Residue replacements in an antibody Fv designed against a DUF2624 protein

The target is a DUF2624 domain-containing protein from Eubacterium.

Target sequence: MENNIDDILKDKAFDCMDDKNKQELKELCIKMQGKSVEEALPFLMSYSGRLKNSKCTKSEKQAIIKILLSQLNDNERKQIMKFLKIMGM

Starting Fv, with heavy (HC) and light (LC) chains each numbered sequentially: VH: QVQLQQSGSEMARPGASVKLPCKASGDFLTYSGIHWVKQRHGHGPEWIGNIIPKVLLINYAEKFKNKVTLTVDRSSRTVYMHLSRLTSEDSAVYYCTRRDFPRGKDYWGQGTSLTVSS VL: DILMTQTPLSLPVSLGDQASISCRSSQNLDNSNRIPSLEWYLQRPGQSPKLLIYKVSNRASGVPDRFSGSGSGTDFTLKISRVEAEDLGIYYCFQRSRSPSTFGGGTKLEIK

Predicted structure:
């Protein structure tokens, strides 16, 4: 379920996040597991708003969002990705 | 609790269009979608699609993509399902439904019986 | 489209019996070790469907504990430990893990 999230977060691409923020991301990944679109959207939209004020680059923010979306079933992930592209996120 | 109000019966001729309402009581603009289900007499149900009113995210089953259009009227707290180019195959009961995810339960309208006949 | 095959099509019982209803999907519903969005509904005559079980094994609010769901992959089961009269009707499994979401063909639980 959390396979390799700790290893993924060691990558230099995530150095924009301190340990507290990385732990919060791991906890959110657990909450996202198996969620429907309707359950996941509130968490995702709230977290995306907080990322706007971070020091992470756009590509780093996109990588973080992809980790969250990887917790969803394929149907749900595809729908949310289409929605995010429409919204320019 | 949230309730969904549907019309009871609708009649239409082949080739016409019809607009089926699903009016929600309570909170309308939420992340919980309004889903539509078709059930022909003597058959199992079929999922048609959904609309999430808060963000206007719409998804259709491929089978219904060219038959159905979902729209929202915020002032009346109503989702409409538009069915076009009606045939006898469209005669069915149509349900709208909404999930209360925190409570782990669902709400269903009582269904609209659509009859398409000449 | 994922075909959801239910067996049996009809399940005659006496009140108080155990009942078991099977649902098999044409494709594996487990995706990256996520719990499938596999649900069970009961439709009584003249009524809308009602949610019994979601995410394979979670009972919906107000559903008695005599109902239980289980399974993974392609094989899923609904069990009723002691059938009561209010349990009679048609049971449908439903998957929303893969697009498009699809229902099974139904299992009618009826009195012998």
């Amino acid at each position: 379920m959390e396979n390799n999230i700790d290893d993924i977060l060691k990558d230099k691409a995530f150095d924009c996040m301190d340990d507290k923020n990385k732990q919060e991301l791991k906890e959110l990944c657990i909450k996202m597991q198996g969620k429907s679109v309707e359950e996941a959207l509130p968490f995702l939209m709230s977290y995306s708003g907080r990322l706007k004020n971070s020091k992470c680059t756009k590509s780093e923010k996109q990588a973080i969002i992809k980790i969250l979306l990887s917790q969803l079933n394929d149907n749900e992930r595809k729908q949310i990705m289409k929605f995010l592209k429409i919204m320019g996120m | 609790q949230v309730q969904l109000q549907q019309s009871g019966s609708e009649m239409a001729r082949p080739g016409a269009s019809v607009k089926l309402p699903c009016k929600a009581s309570g909170d309308f603009l939420t992340y919980s979608g309004i889903h539509w289900v078709k059930q022909r007499h003597g058959h199992g149900p079929e999922w048609i699609g959904n609309i999430i009113p808060k963000v206007l995210l719409i998804n259709y089953a491929e089978k219904f993509k060219n038959k159905v259009t979902l729209t929202v009227d915020r002032s009346s707290r109503t989702v409409y399902m538009h069915l076009s180019r009606l045939t006898s195959e469209d005669s069915a009961v149509y349900y709208c439904t909404r999930r209360d995810f925190p409570r782990g339960k669902d709400y269903w309208g009582q269904g609209t019986s659509l009859t398409v006949s000449s | 489209d994922i075909l959801m095959t239910q067996t049996p099509l009809s399940l005659p019982v006496s009140l108080g019996d155990q009942a078991s209803i099977s649902c098999r999907s044409s494709q594996n519903l487990d995706n990256s070790n996520r719990i499938p969005s596999l649900e069970w509904y009961l439709q009584r005559p003249g009524q809308s469907p009602k949610l019994l079980i979601y995410k394979v094994s979670n009972r919906a609010s107000g559903v008695p504990d005599r109902f239980s769901g289980s399974g993974s992959g392609t094989d899923f089961t609904l069990k009723i430990s002691r059938v009561e009269a209010e349990d009679l009707g048609i049971y449908y499994c439903f998957q929303r893990s893969r697009s498009p979401s699809t229902f099974g063909g139904g299992t009618k639980l009826e009195i012998k």

All structures and outcomes described here are computed predictions, not experimental measurements.

The first variant combines HC Gly33Tyr and HC Val55Trp. In the starting design, the glycine backbone hydrogen-bonds to target Glu38, and the valine rests against target Phe83. Judged against that design, the variant's predicted hold on the target is far looser. No reliable binding arrangement emerges. Either large ring might crowd the interface, but their effects cannot be separated. The starting sequence remains the working design.

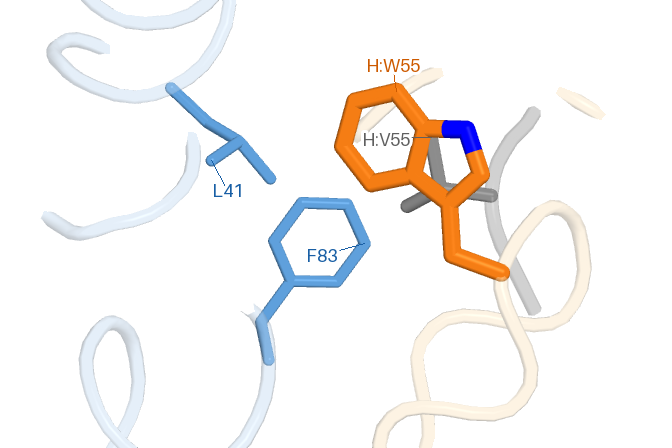
HC Val55Trp beside target Leu41 and Phe83, with the old side chain in gray, the new one in orange and target residues in blue. Here and below, any dashes link polar atoms that lie close in one sampled model; some don't hold up in repeat predictions, and the text doesn't count them.

HC Ile52Trp replaces a side chain that lies against target Glu38. The variant shows a large loss in predicted affinity and is set aside. The Fv cannot be placed with confidence, perhaps because the indole is too large for the space next to the glutamate.

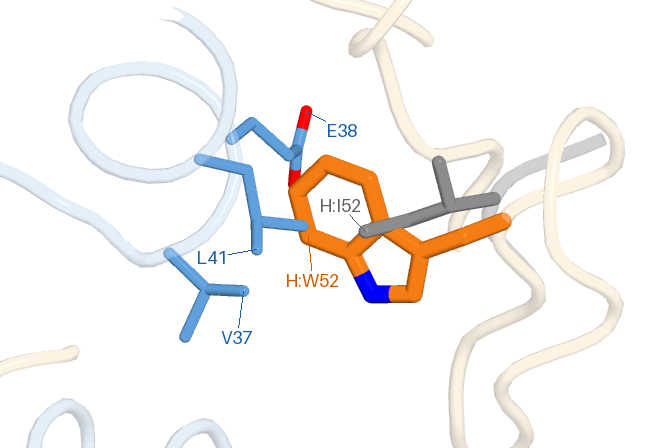
HC Ile52Trp, overlaid on the earlier design's pose, with target Val37, Glu38 and Leu41.

HC Ile52Val shortens the same neighbor of target Glu38 by one carbon. This greatly hurts predicted binding, and isoleucine stays. Again the complex is poorly defined. Since both a larger and a smaller side chain fare badly, the site probably requires a close match in shape.

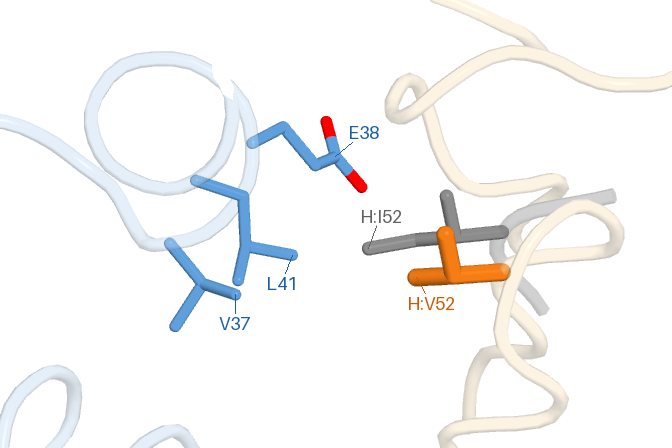
HC Ile52Val with target Val37, Glu38 and Leu41.

HC Leu57Phe alters a CDR-H2 residue that contacts target Phe83. Prediction places it above the working design, and it is carried forward. The ring reaches target Val37, Leu41 and Gln79 as well as Phe83, and likely helps by covering more of this largely nonpolar, helical surface. Elsewhere, LC Ser101 gains a hydrogen bond to target Asn75, and LC Lys55 trades its salt bridge with target Glu39 for a hydrogen bond to the backbone of target Gly34.

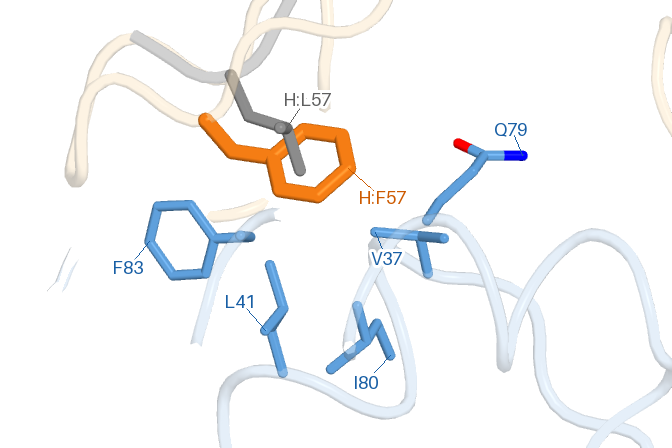
HC Leu57Phe with target Val37, Leu41, Gln79, Ile80 and Phe83.

HC Phe101Leu is paired with LC Lys55Phe. The original phenylalanine lies across target Ser36, Glu38 and Glu39, while the lysine bonds to the target Gly34 backbone. The predicted result is a major setback, and neither is kept. HC Leu101 only grazes target Glu39, and LC Phe55 scarcely meets target Gly34 and Glu39. Although HC Phe57 adds contact with target Ile80, LC Arg96 and LC Ser97 lose backbone hydrogen bonds to target Asn75, and LC Arg98 loses a salt bridge with target Asp74. Lost packing and lost polar contacts may both contribute.

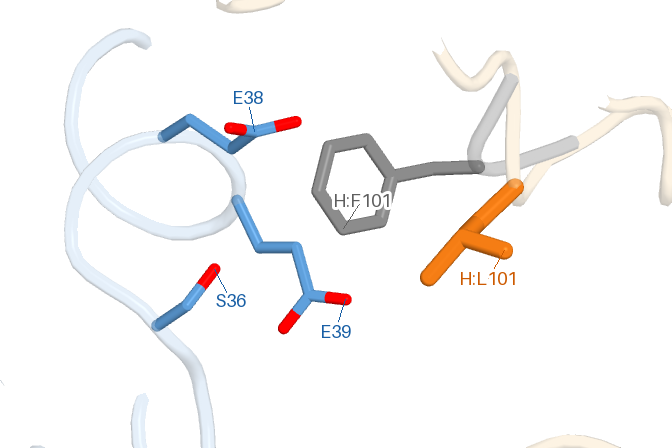
HC Phe101Leu with target Ser36, Glu38 and Glu39.

The next variant combines HC Tyr31Phe, Lys54Leu, Phe57Leu and Asp106Glu. HC Tyr31 contacts target Leu41 and Pro42, HC Phe57 covers target Val37, Leu41, Gln79 and Phe83, and the other two have no stable contact. Its modelled hold is much looser than that of the working design, which stands. HC Phe31 keeps the tyrosine's partners and adds target Met45, while HC Leu54 and HC Glu106 remain unengaged. HC Leu57 shifts to target Lys82 and Ile86, and the HC Ile58 backbone bonds to that lysine. LC Arg34 meets target Gln33 and Gly34, and LC Asn31 loses its hydrogen bond to target Asp74. Undoing the earlier gain at HC position 57 plausibly accounts for part of the loss.

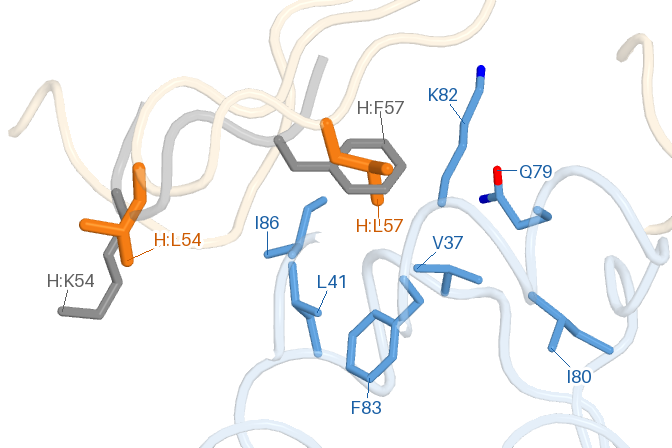
HC Phe57Leu and Lys54Leu with target residues including Val37, Leu41, Lys82, Phe83 and Ile86.

HC Ser32Arg and HC Gly104Ile replace a serine that only brushes target Glu38 and a glycine with no lasting target contact. The pair brings a gain in predicted affinity and joins the working design. The arginine still only brushes the glutamate, and the isoleucine finds no steady partner. Contacts of HC Phe101 with target Ser36, LC Arg98 with target Asp74, and LC Ser101 with target Asn75 disappear. These changes do not explain the gain.

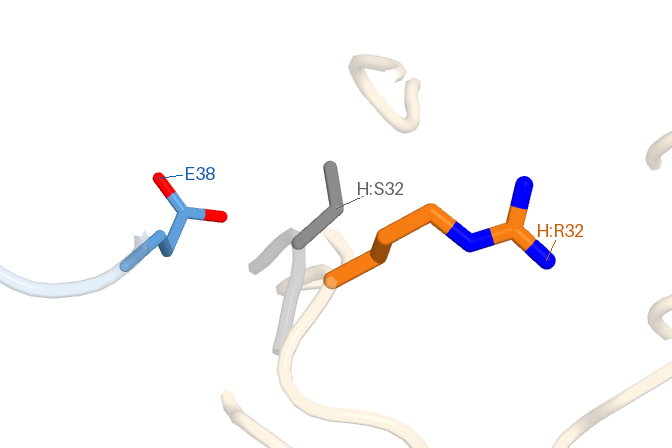
HC Ser32Arg with target Glu38.

HC Tyr31Met replaces a ring that now rests on target Leu41, Pro42 and Met45. Computed binding suffers greatly, so tyrosine is retained. The methionine keeps target Leu41 and Pro42 but misses Met45, while LC Ser99 picks up contact with target Asn75. A flexible chain appears to be a poor substitute for a broad, rigid ring on this hydrophobic patch.

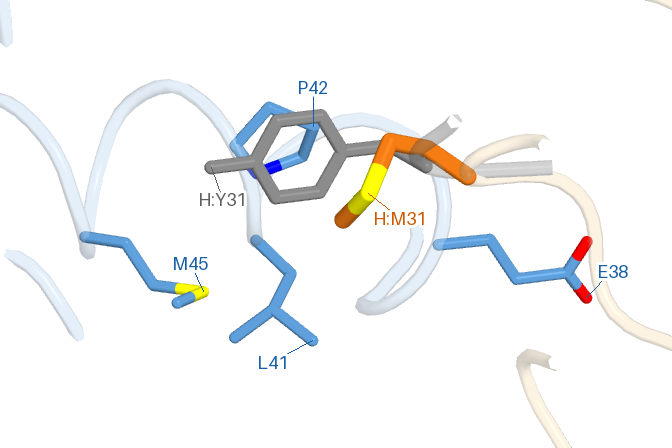
HC Tyr31Met with target Glu38, Leu41, Pro42 and Met45.

HC Phe57Met and Ile58Thr are introduced with LC Arg34Gly and Arg98His. HC Phe57 covers target Val37, Leu41, Gln79 and Phe83, whereas HC Ile58 has no steady partner. LC Arg34 lies against target Gln71 and Asn73, hydrogen-bonding to the former's backbone, and LC Arg98 grazes target Asn75. The variant is predicted to rank above the working design, and all four replacements are adopted. HC Met57 keeps the ring's partners except target Leu41, HC Thr58 and LC Gly34 make no stable contact, and LC His98 stays marginal. The contacts offer no clear reason for the gain, although they suggest that methionine can serve on this patch and that LC Arg34 is dispensable.

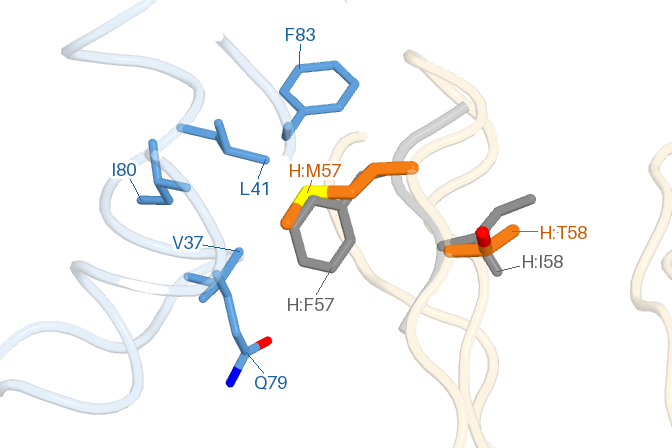
HC Phe57Met and Ile58Thr with target Val37, Leu41, Gln79, Ile80 and Phe83.

HC Tyr31Val and Phe101Tyr are combined with LC Ser37Thr and Ser99Tyr. HC Tyr31 covers target Leu41, Pro42 and Met45, HC Phe101 lies on target Glu38 and Glu39, and the serines skim target Asn73 and Asn75, respectively. The prediction is a large setback, and the variant is dropped. HC Val31 falls short of target Met45, and both LC replacements remain peripheral. HC Tyr101 adds packing and a hydrogen bond with target Ser36, HC Val55 reaches target Met45, and LC Asn33 bonds to the target Leu72 backbone. Losing the ring at HC position 31 may outweigh these additions, though it is not isolated here.

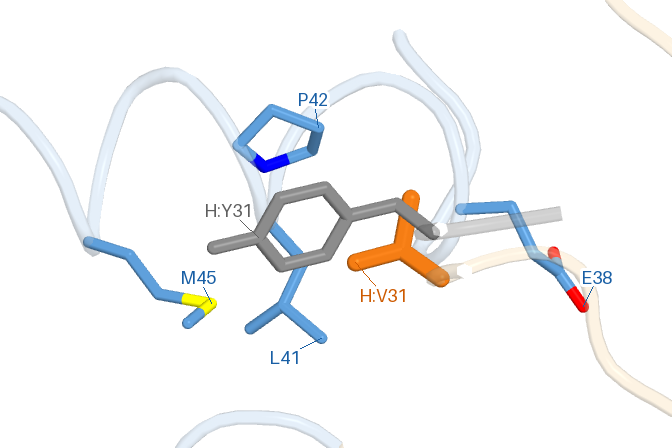
HC Tyr31Val with target Glu38, Leu41, Pro42 and Met45.

HC Phe101Ser and LC Ser99Arg replace the ring on target Glu38 and Glu39 and a serine at the edge of target Asn75. The expected hold is far looser than that of the working design, which is kept. HC Ser101 hardly reaches target Glu39, and LC Arg99 puts a positive charge near target Lys82. Reduced packing and charge repulsion are both plausible causes, apparently not offset by new hydrogen bonds from LC Asn33 to target Leu72 and Asn73.

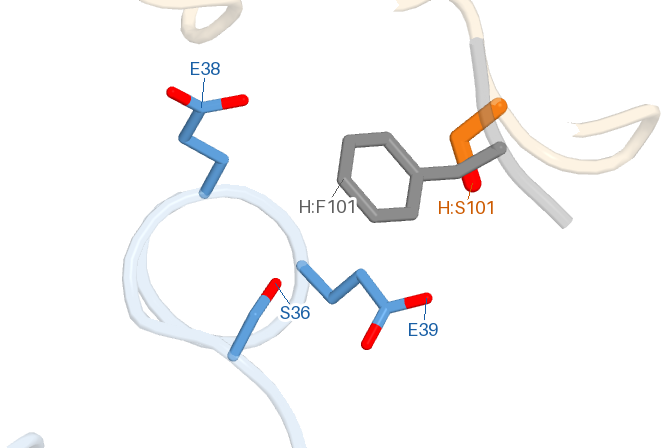
HC Phe101Ser with target Ser36, Glu38 and Glu39.

HC Tyr31Gly and HC Phe101Leu replace two rings, the first on target Leu41, Pro42 and Met45 and the second on target Glu38 and Glu39. Predicted affinity falls steeply, and the pair is discarded. There is no dependable model of the complex, but the result fits the idea that one or both rings anchor the Fv.

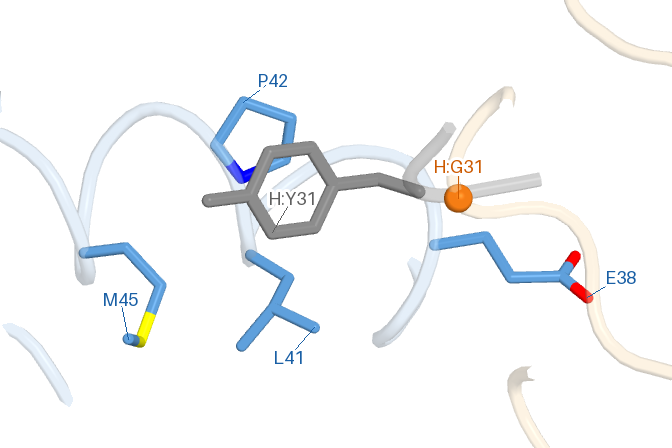
HC Tyr31Gly with target Glu38, Leu41, Pro42 and Met45.

LC Asn31Leu changes a CDR-L1 residue that sits against Asn73 in a target loop. It neither helps nor hurts predicted binding appreciably, and the working design keeps asparagine. Leucine makes the same contact, and LC Asn33 gains hydrogen bonds to target Leu72 and Asn73. The contact seems not to need the amide, since a nonpolar side chain of similar size does about as well.

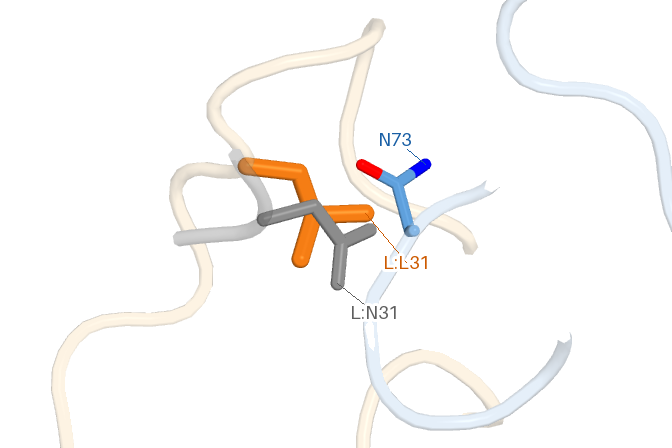
LC Asn31Leu with target Asn73.

HC Tyr31Ser is paired with HC Asn59Ser. The tyrosine spans target Leu41, Pro42 and Met45, and the asparagine both touches and hydrogen-bonds to target Gln79. Prediction puts the variant far below the working design, and it is not retained. HC Ser31 contacts only target Pro42, while HC Ser59 loses the hydrogen bond and scarcely meets target Gln79. Serine is probably too short at one or both sites.

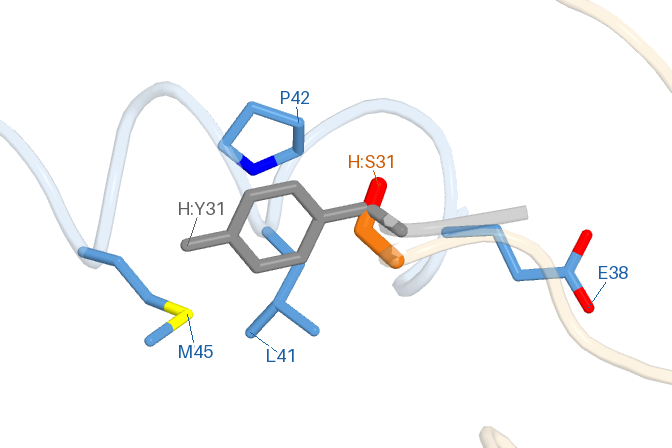
HC Tyr31Ser with target Glu38, Leu41, Pro42 and Met45.

LC Ser97Glu and LC Ser99Val replace two CDR-L3 serines in faint contact with target Asn75. The computed outcome is a setback, and both serines stay. LC Glu97 forms a backbone hydrogen bond to target Asn75, and LC Val99 grazes target Asn75 and Gln79. These contacts do not account for the loss, although added negative charge may be unwelcome near target Asp74 and Glu76.

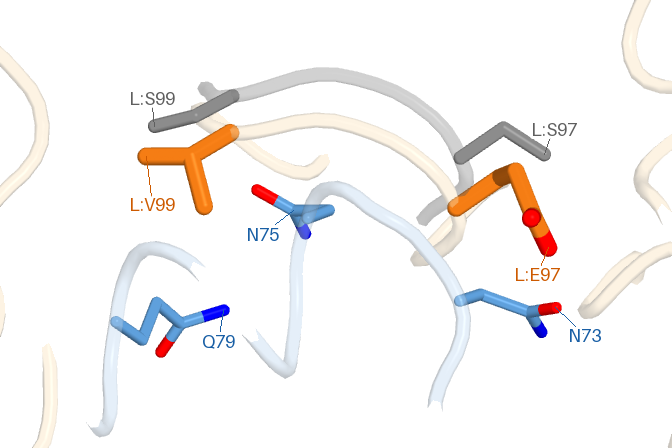
LC Ser97Glu and Ser99Val with target Asn73, Asn75 and Gln79.

The best design overall differs from the start by HC Ser32Arg, Leu57Met, Ile58Thr and Gly104Ile, and by LC Arg34Gly and Arg98His. It is predicted to bind far better than the starting Fv, and its interface is modelled with confidence.

Final design: VH: QVQLQQSGSEMARPGASVKLPCKASGDFLTYRGIHWVKQRHGHGPEWIGNIIPKVLMTNYAEKFKNKVTLTVDRSSRTVYMHLSRLTSEDSAVYYCTRRDFPRIKDYWGQGTSLTVSS VL: DILMTQTPLSLPVSLGDQASISCRSSQNLDNSNGIPSLEWYLQRPGQSPKLLIYKVSNRASGVPDRFSGSGSGTDFTLKISRVEAEDLGIYYCFQRSHSPSTFGGGTKLEIK

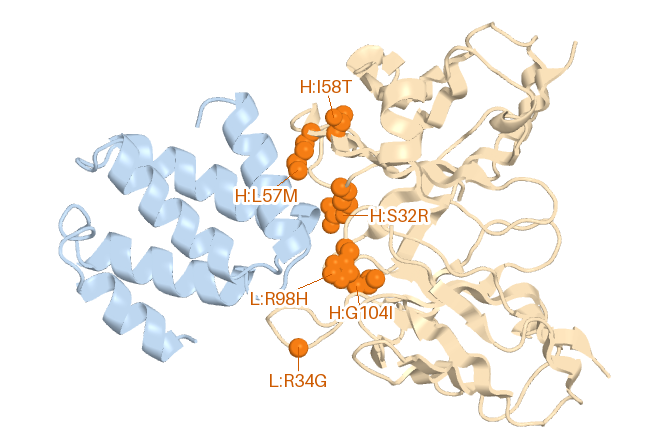
The final complex, with the target in pale blue, the Fv in pale orange and side chains that differ from the start as orange spheres.

Against this target, the predictions favor an interface carried mainly by the heavy chain. They prefer an aromatic ring at HC position 31, where tyrosine covers target Leu41, Pro42 and Met45, and isoleucine at HC position 52 against target Glu38. That glutamate also takes hydrogen bonds from HC His35 and the HC Gly33 backbone. Phenylalanine appears to suit HC position 101, over target Glu38 and Glu39, though it is never varied alone. HC position 57 favors a hydrophobic side chain that spans target Val37, Gln79 and Phe83, as phenylalanine and methionine do. Beside it, HC Val55 contacts target Phe83 and the HC Asn59 amide bonds to target Gln79. The light chain adds a backbone hydrogen bond from LC Arg96 to target Asn75, and accepts asparagine or leucine at LC position 31 against target Asn73.

The predictions argue against removing the ring at HC position 31 or resizing HC Ile52. With less certainty, because the evidence comes from combined replacements, they also disfavor smaller side chains at HC positions 59 and 101, bulky rings at HC positions 33 and 55, positive charge near target Lys82, and glutamate at LC position 97.